# Interface edits in a minibinder against VspR

The target was the transcriptional regulator VspR from Alteromonadales, possibly a single domain of it.

Target sequence: MKIDSLLKQIICMKNINRFSVTEIRTAYLALMCDEELDSQKVRQFIYDDLHKLVKQGWLIKKTASNGKESRFTKTEVFDPAIIAEEIKQSVKEPNRKLSETIKSLYSDLSMLNADLLQCMGALDSFLNLKQQHPELSDEFKEFIHSTKEQKHILKGKIAATEEILKKLKEKK

Starting minibinder sequence: NNPKLSRAAVELFQKVMKLLSDIDLEKATPEQEQKVREIEAAVQRFIDNGATDEDYEELQAGYKEAKKILRELREAAQ

All structures and binding effects described here were predicted by computation, not measured in a laboratory.

## The binder's helical face

Round 1 tested Q14N in binder helix 1, where Gln14 grazed target Leu109. The edit was predicted to diminish binding and was dropped. The variant could not be placed reliably on the target, so its contacts offered no explanation.

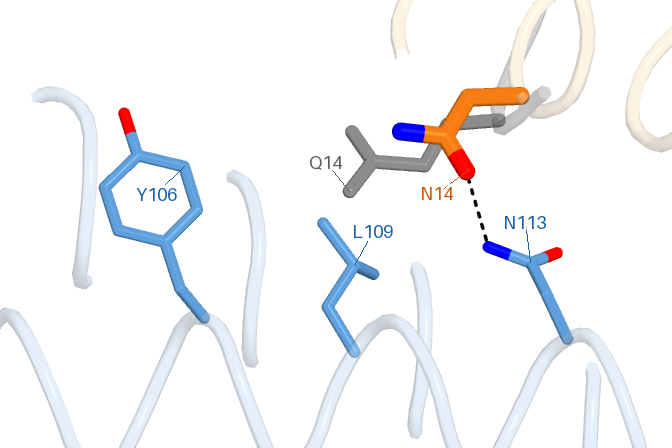
Q14N near target Tyr106, Leu109 and Asn113, with the old side chain gray, the new one orange and target residues blue. Each close-up shows one of several predicted models, with close polar atoms joined by dashes; the text goes by what most predictions agree on, which may be fewer bonds.

Round 2 made E40M in helix 2. Binder Glu40 lay against target Leu117, close to the similarly charged Asp124. The modelled interaction became far stronger, and this variant became the incumbent. Met40 packed against target Leu117 and Met120, probably replacing charge repulsion with a hydrophobic fit. Binder Ser21 and Leu25 gained contact with target Leu116 and Leu123, respectively, while binder Met17 left target Met120.

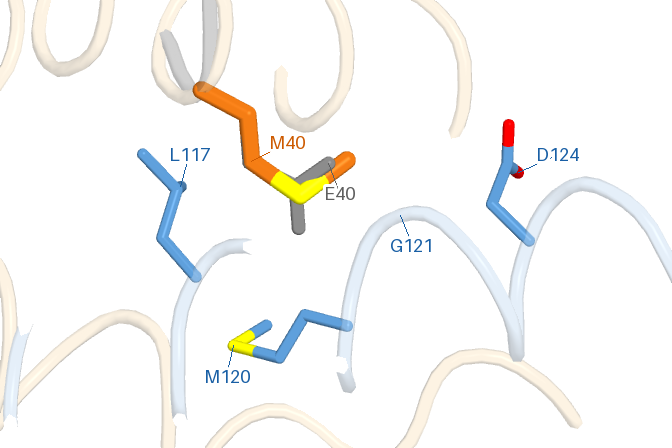
E40M with target Leu117, Met120 and Asp124.

## The loop and the interface margins

Round 3 introduced I23Y in the binder's loop, where the Ile23 backbone hydrogen-bonded to target Lys151. Predicted binding fell sharply, and Ile23 stayed. No dependable pose emerged; the bulky ring may have disturbed a loop shape that isoleucine supported.

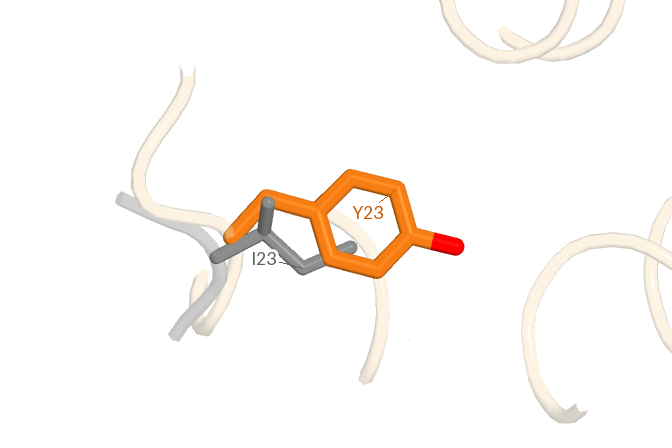
I23Y, with no target residue near enough to draw.

In round 4, R7P replaced binder Arg7, a helix 1 residue then resting on target Ala30. The modelled interaction was essentially unchanged, and the incumbent stood. The pose shifted and Pro7 made no lasting target contact, suggesting that the arginine had contributed little.

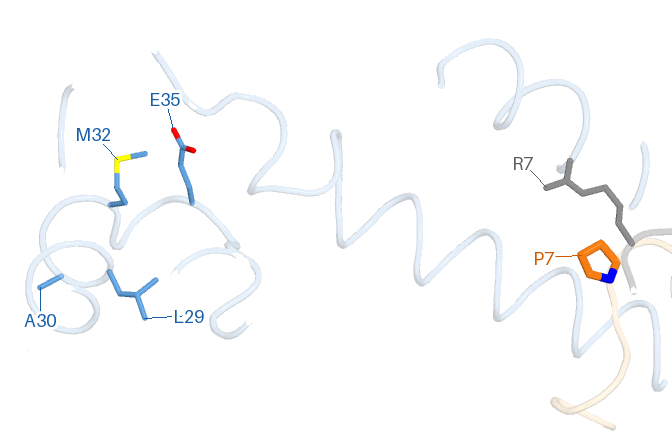
R7P with target Leu29, Ala30, Met32 and Glu35.

Round 5 applied E33L in helix 2, where binder Glu33 sat near target Asp124. The edit was predicted to boost binding and joined E40M in the incumbent. Leu33 only brushed Asp124, so relief of repulsion was a likelier cause than its own packing. In the shifted pose, binder Leu25 gained target Met120 and Leu127, while binder Leu20 loosened from Met120.

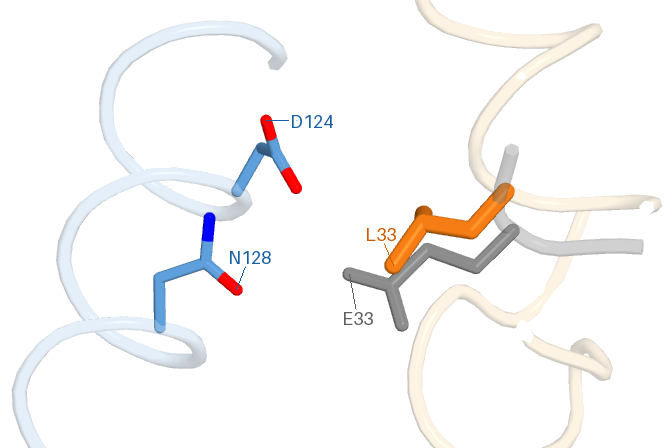
E33L with target Asp124 and Asn128.

Round 6 tested E26W in the loop. Binder Glu26 touched target Leu127 and formed a salt bridge with target Lys148. The modelled interaction got weaker, so Glu26 was retained. Trp26 lay against target Leu127, Ile144 and Lys148, and as the pose moved, binder Leu33 replaced Leu25 on Leu127. The added nonpolar surface apparently did not repay the lost salt bridge.

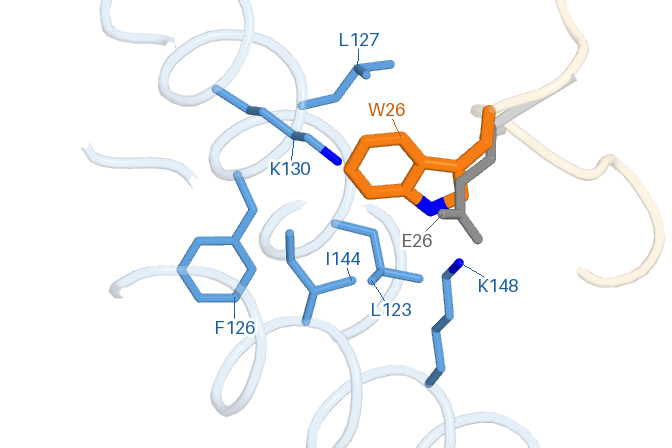
E26W with target residues including Leu127, Ile144 and Lys148.

The edit in round 7 was I47S, at a helix 2 isoleucine in marginal contact with target Leu117. It diminished predicted binding and was discarded. Ser47 had no stable target contact, and the binder shifted, taking its Arg7 off target Tyr106 and bringing its Leu5 and Val10 onto target Ala27 and Leu31. A small polar residue may have supported the hydrophobic face less well.

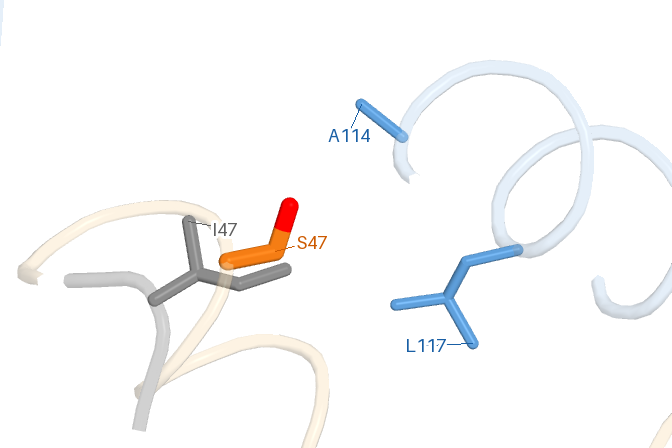
I47S with target Ala114 and Leu117.

Round 8 made R7L in helix 1, with binder Arg7 now lying against target Tyr106. Predicted binding stayed about level, and the incumbent was kept. Leu7 held the same contact in a shifted pose. As with proline, the result suggested that this position did not need a positive charge.

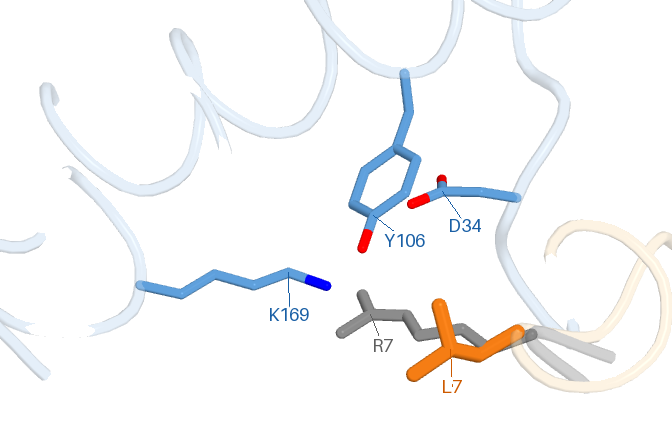
R7L with target Asp34, Tyr106 and Lys169.

## The central patch and adjoining loop

Round 9 introduced L20W in helix 1, where binder Leu20 just reached target Met120. The modelled interaction was about as strong as before, so the edit was not adopted. Trp20 packed against target Leu117 and Met120, but the binder moved. Its Asn2 met target Ile16 and Asn17, while its Arg7, Met17 and Ser21 lost packing with target Tyr106, Leu117 and Lys155, respectively. Gains and losses may have cancelled.

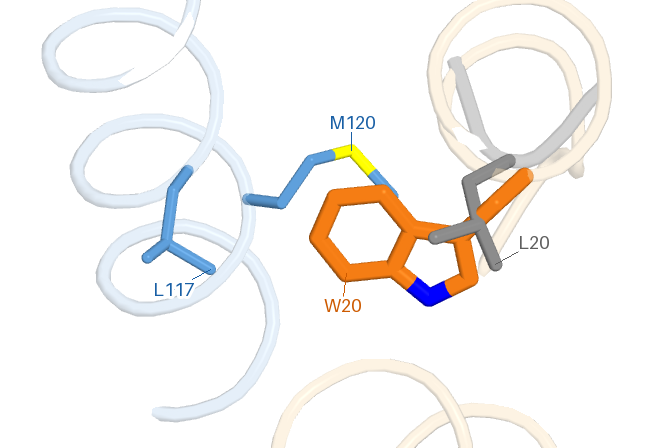
L20W with target Leu117 and Met120.

In round 10, R37L replaced a helix 2 arginine that lay against target Asp124 and formed a salt bridge with it. The edit was predicted to diminish binding greatly and was rejected. Leu37 scarcely reached Asp124, and the pose shifted, with binder Arg7 leaving target Tyr106. New contacts elsewhere, including a backbone hydrogen bond from binder Ile23 to target Lys151, apparently could not replace the charge pair.

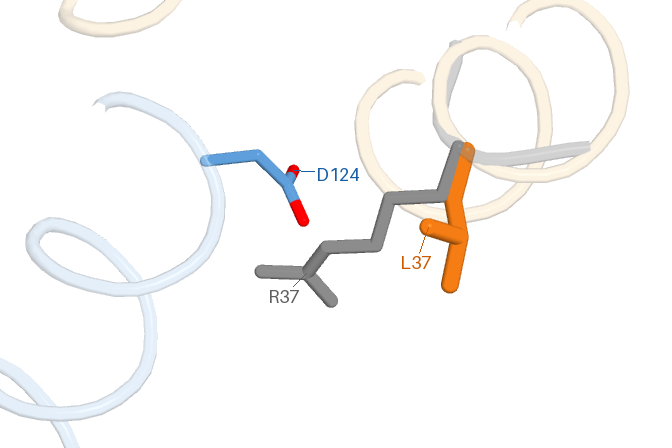
R37L with target Asp124.

Round 11 tested I23E in the loop, where binder Ile23 no longer had a persistent target contact. The modelled interaction became far weaker, leaving the incumbent in place. Like tyrosine, glutamate gave no reliable pose. Together, these variants suggested that isoleucine mattered for the binder's own structure, though the contacts could not establish this.

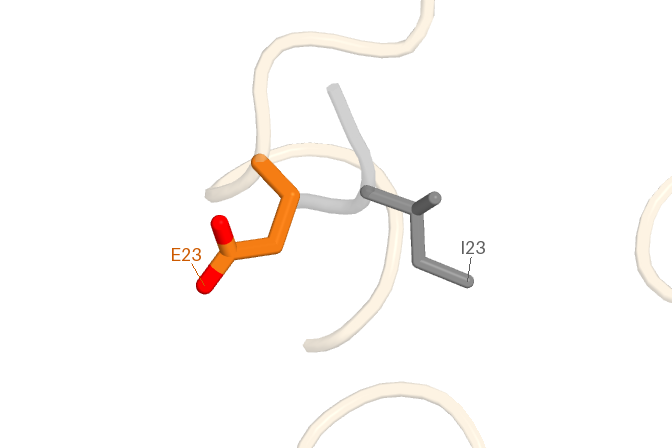
I23E, with no target residue within drawing range.

## Helix 1 and the neighbouring face of helix 2

Round 12 applied Q14N to the incumbent carrying E40M and E33L, in which binder Gln14 packed against target Leu109. The modelled interaction got stronger, and the edit was carried forward. Asn14 kept Leu109, packed against target Asn113, and hydrogen-bonded to target Asn113 and Glu162. Binder Lys18 also gained a salt bridge with Glu162. Since the same edit had diminished predicted binding in round 1, the intervening edits had probably positioned helix 1 so that the shorter amide could meet these partners.

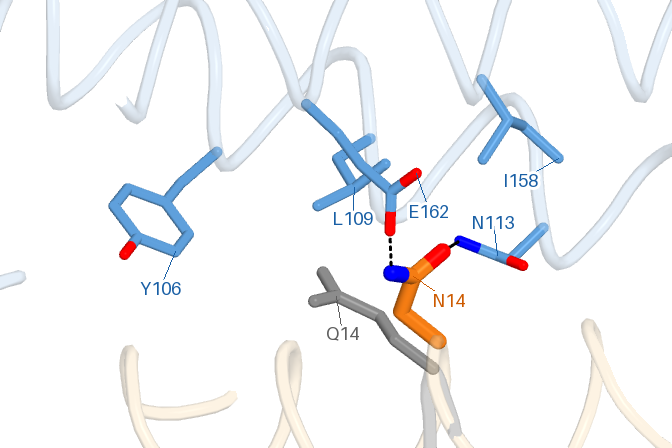
Q14N with target residues including Leu109, Asn113 and Glu162.

Round 13 made V43A in helix 2, where binder Val43 rested on target Leu117. Predicted binding declined, and valine was kept. Ala43 still touched Leu117, but binder Val10 left target Leu109, binder Glu11 lost its salt bridge with target Lys169, and binder Asn14 lost its hydrogen bond to target Glu162. Valine's bulk may have helped to seat helix 1 indirectly.

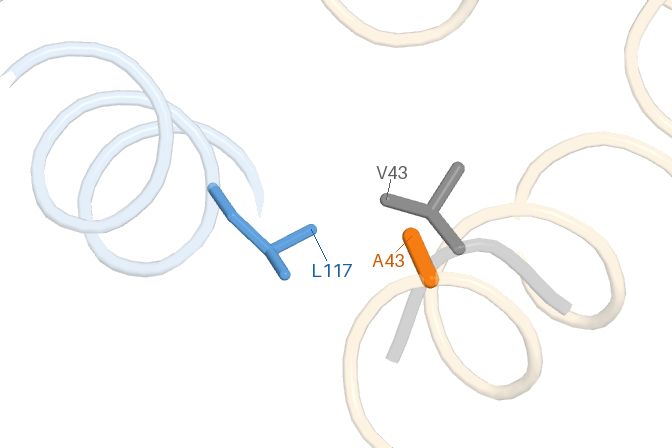
V43A with target Leu117.

Round 14 tested E11F in helix 1. Binder Glu11 packed against and hydrogen-bonded to target Tyr106, and formed a salt bridge with target Lys169. The edit weakened the modelled interaction and was set aside. The pose shifted and Phe11 found no consistent partner, probably because its ring could make neither polar interaction.

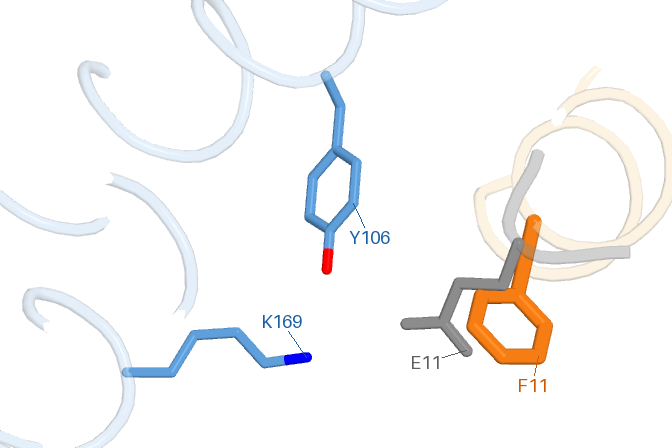
E11F with target Tyr106 and Lys169.

Round 15 tried E11Q at the same glutamate, still paired with target Tyr106 and Lys169. Predicted binding dropped steeply, so Glu11 again remained. Gln11 held no lasting target contact. Binder Arg7 and Val10 left Tyr106, and Val10 also left target Leu109, although the backbone of binder Ser21 gained a hydrogen bond to target Lys155. Glutamine is close to glutamate in size, so both edits here pointed to the charge as an anchor for the pose. Why glutamine fared worse than phenylalanine was unclear.

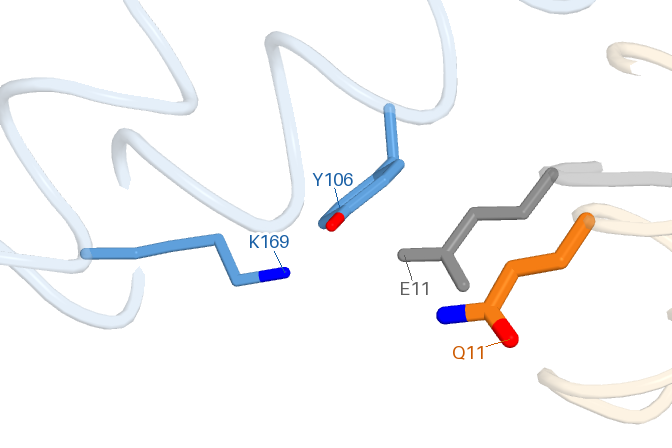
E11Q with target Tyr106 and Lys169.

## Beside target Lys151 and Lys155

Round 16 introduced S21D in helix 1. Binder Ser21 nestled against target Leu116 and Lys155, and its backbone hydrogen-bonded to target Lys151. The modelled interaction got much weaker, and the incumbent stood. Asp21 kept those contacts and added salt bridges with both lysines, but the pose shifted. The binder's N-terminus met target Ile16, Glu23 and Ala27, while its Arg7 and Val10 left target Tyr106 and Val10 also left target Leu109. The local attraction may have come at the expense of the fit along the rest of helix 1.

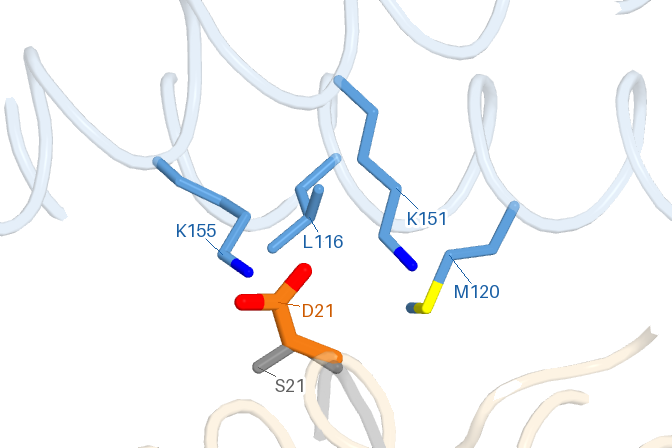
S21D with target Leu116, Met120, Lys151 and Lys155.

In round 17, D22E lengthened a helix 1 aspartate that formed a salt bridge with target Lys155. The edit was predicted to diminish binding and was not kept. Glu22 preserved the bridge, but binder Val10 lost target Leu109 and Ser110, and binder Glu11 stopped packing against target Tyr106. Accommodating the longer side chain may have loosened these distant contacts.

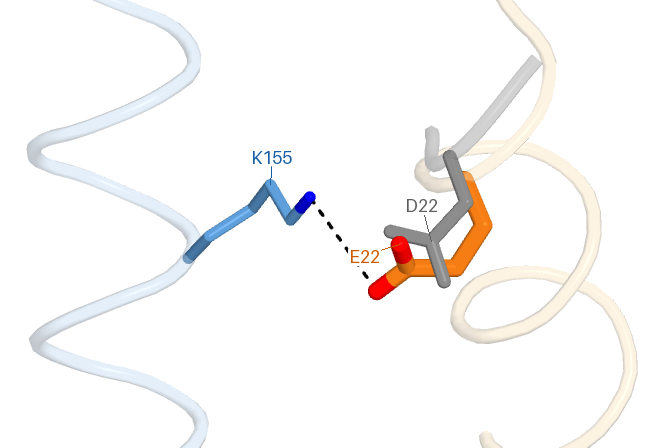
D22E with target Lys155.

## What VspR wants from a binder

The best design overall combined E40M, E33L and Q14N. Its interface was modelled with confidence, and its predicted binding was far stronger than that of the start.

Final sequence: NNPKLSRAAVELFNKVMKLLSDIDLEKATPEQLQKVREIMAAVQRFIDNGATDEDYEELQAGYKEAKKILRELREAAQ

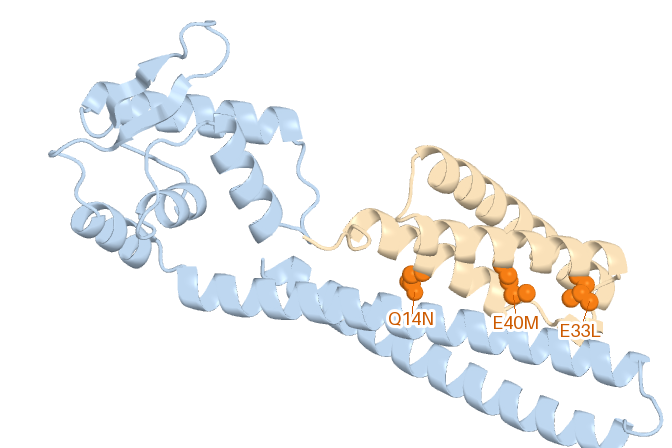
The final complex, with the target pale blue, the binder pale orange and side chains that differ from the start as orange spheres.

The predictions favored a hydrophobic centre, with binder Met17, Leu25, Met40 and Val43 covering the target patch of Leu116, Leu117, Met120, Leu123 and Leu127, and binder Ile47 kept at its edge. Near target Asp124, they favored a positive Arg37 on the binder and nonpolar residues in place of glutamate at positions 33 and 40.

Around this centre, the models preferred closely fitted polar partners: binder Glu11 for target Tyr106 and Lys169, binder Asp22 for target Lys155, and binder Glu26 for target Lys148. Binder Asn14 suited target Asn113 and Glu162, but only in the background carrying E40M and E33L. Small, neutral Ser21 and branched, hydrophobic Ile23 were best retained on the binder, whereas positions 7 and 20 tolerated the edits tried without benefit.

The predictions argued against acidic residues near target Asp124, removing established salt bridges and trimming the hydrophobic face. They also disfavored new local contacts that came with helix 1 losing its seat on target Tyr106 and Leu109.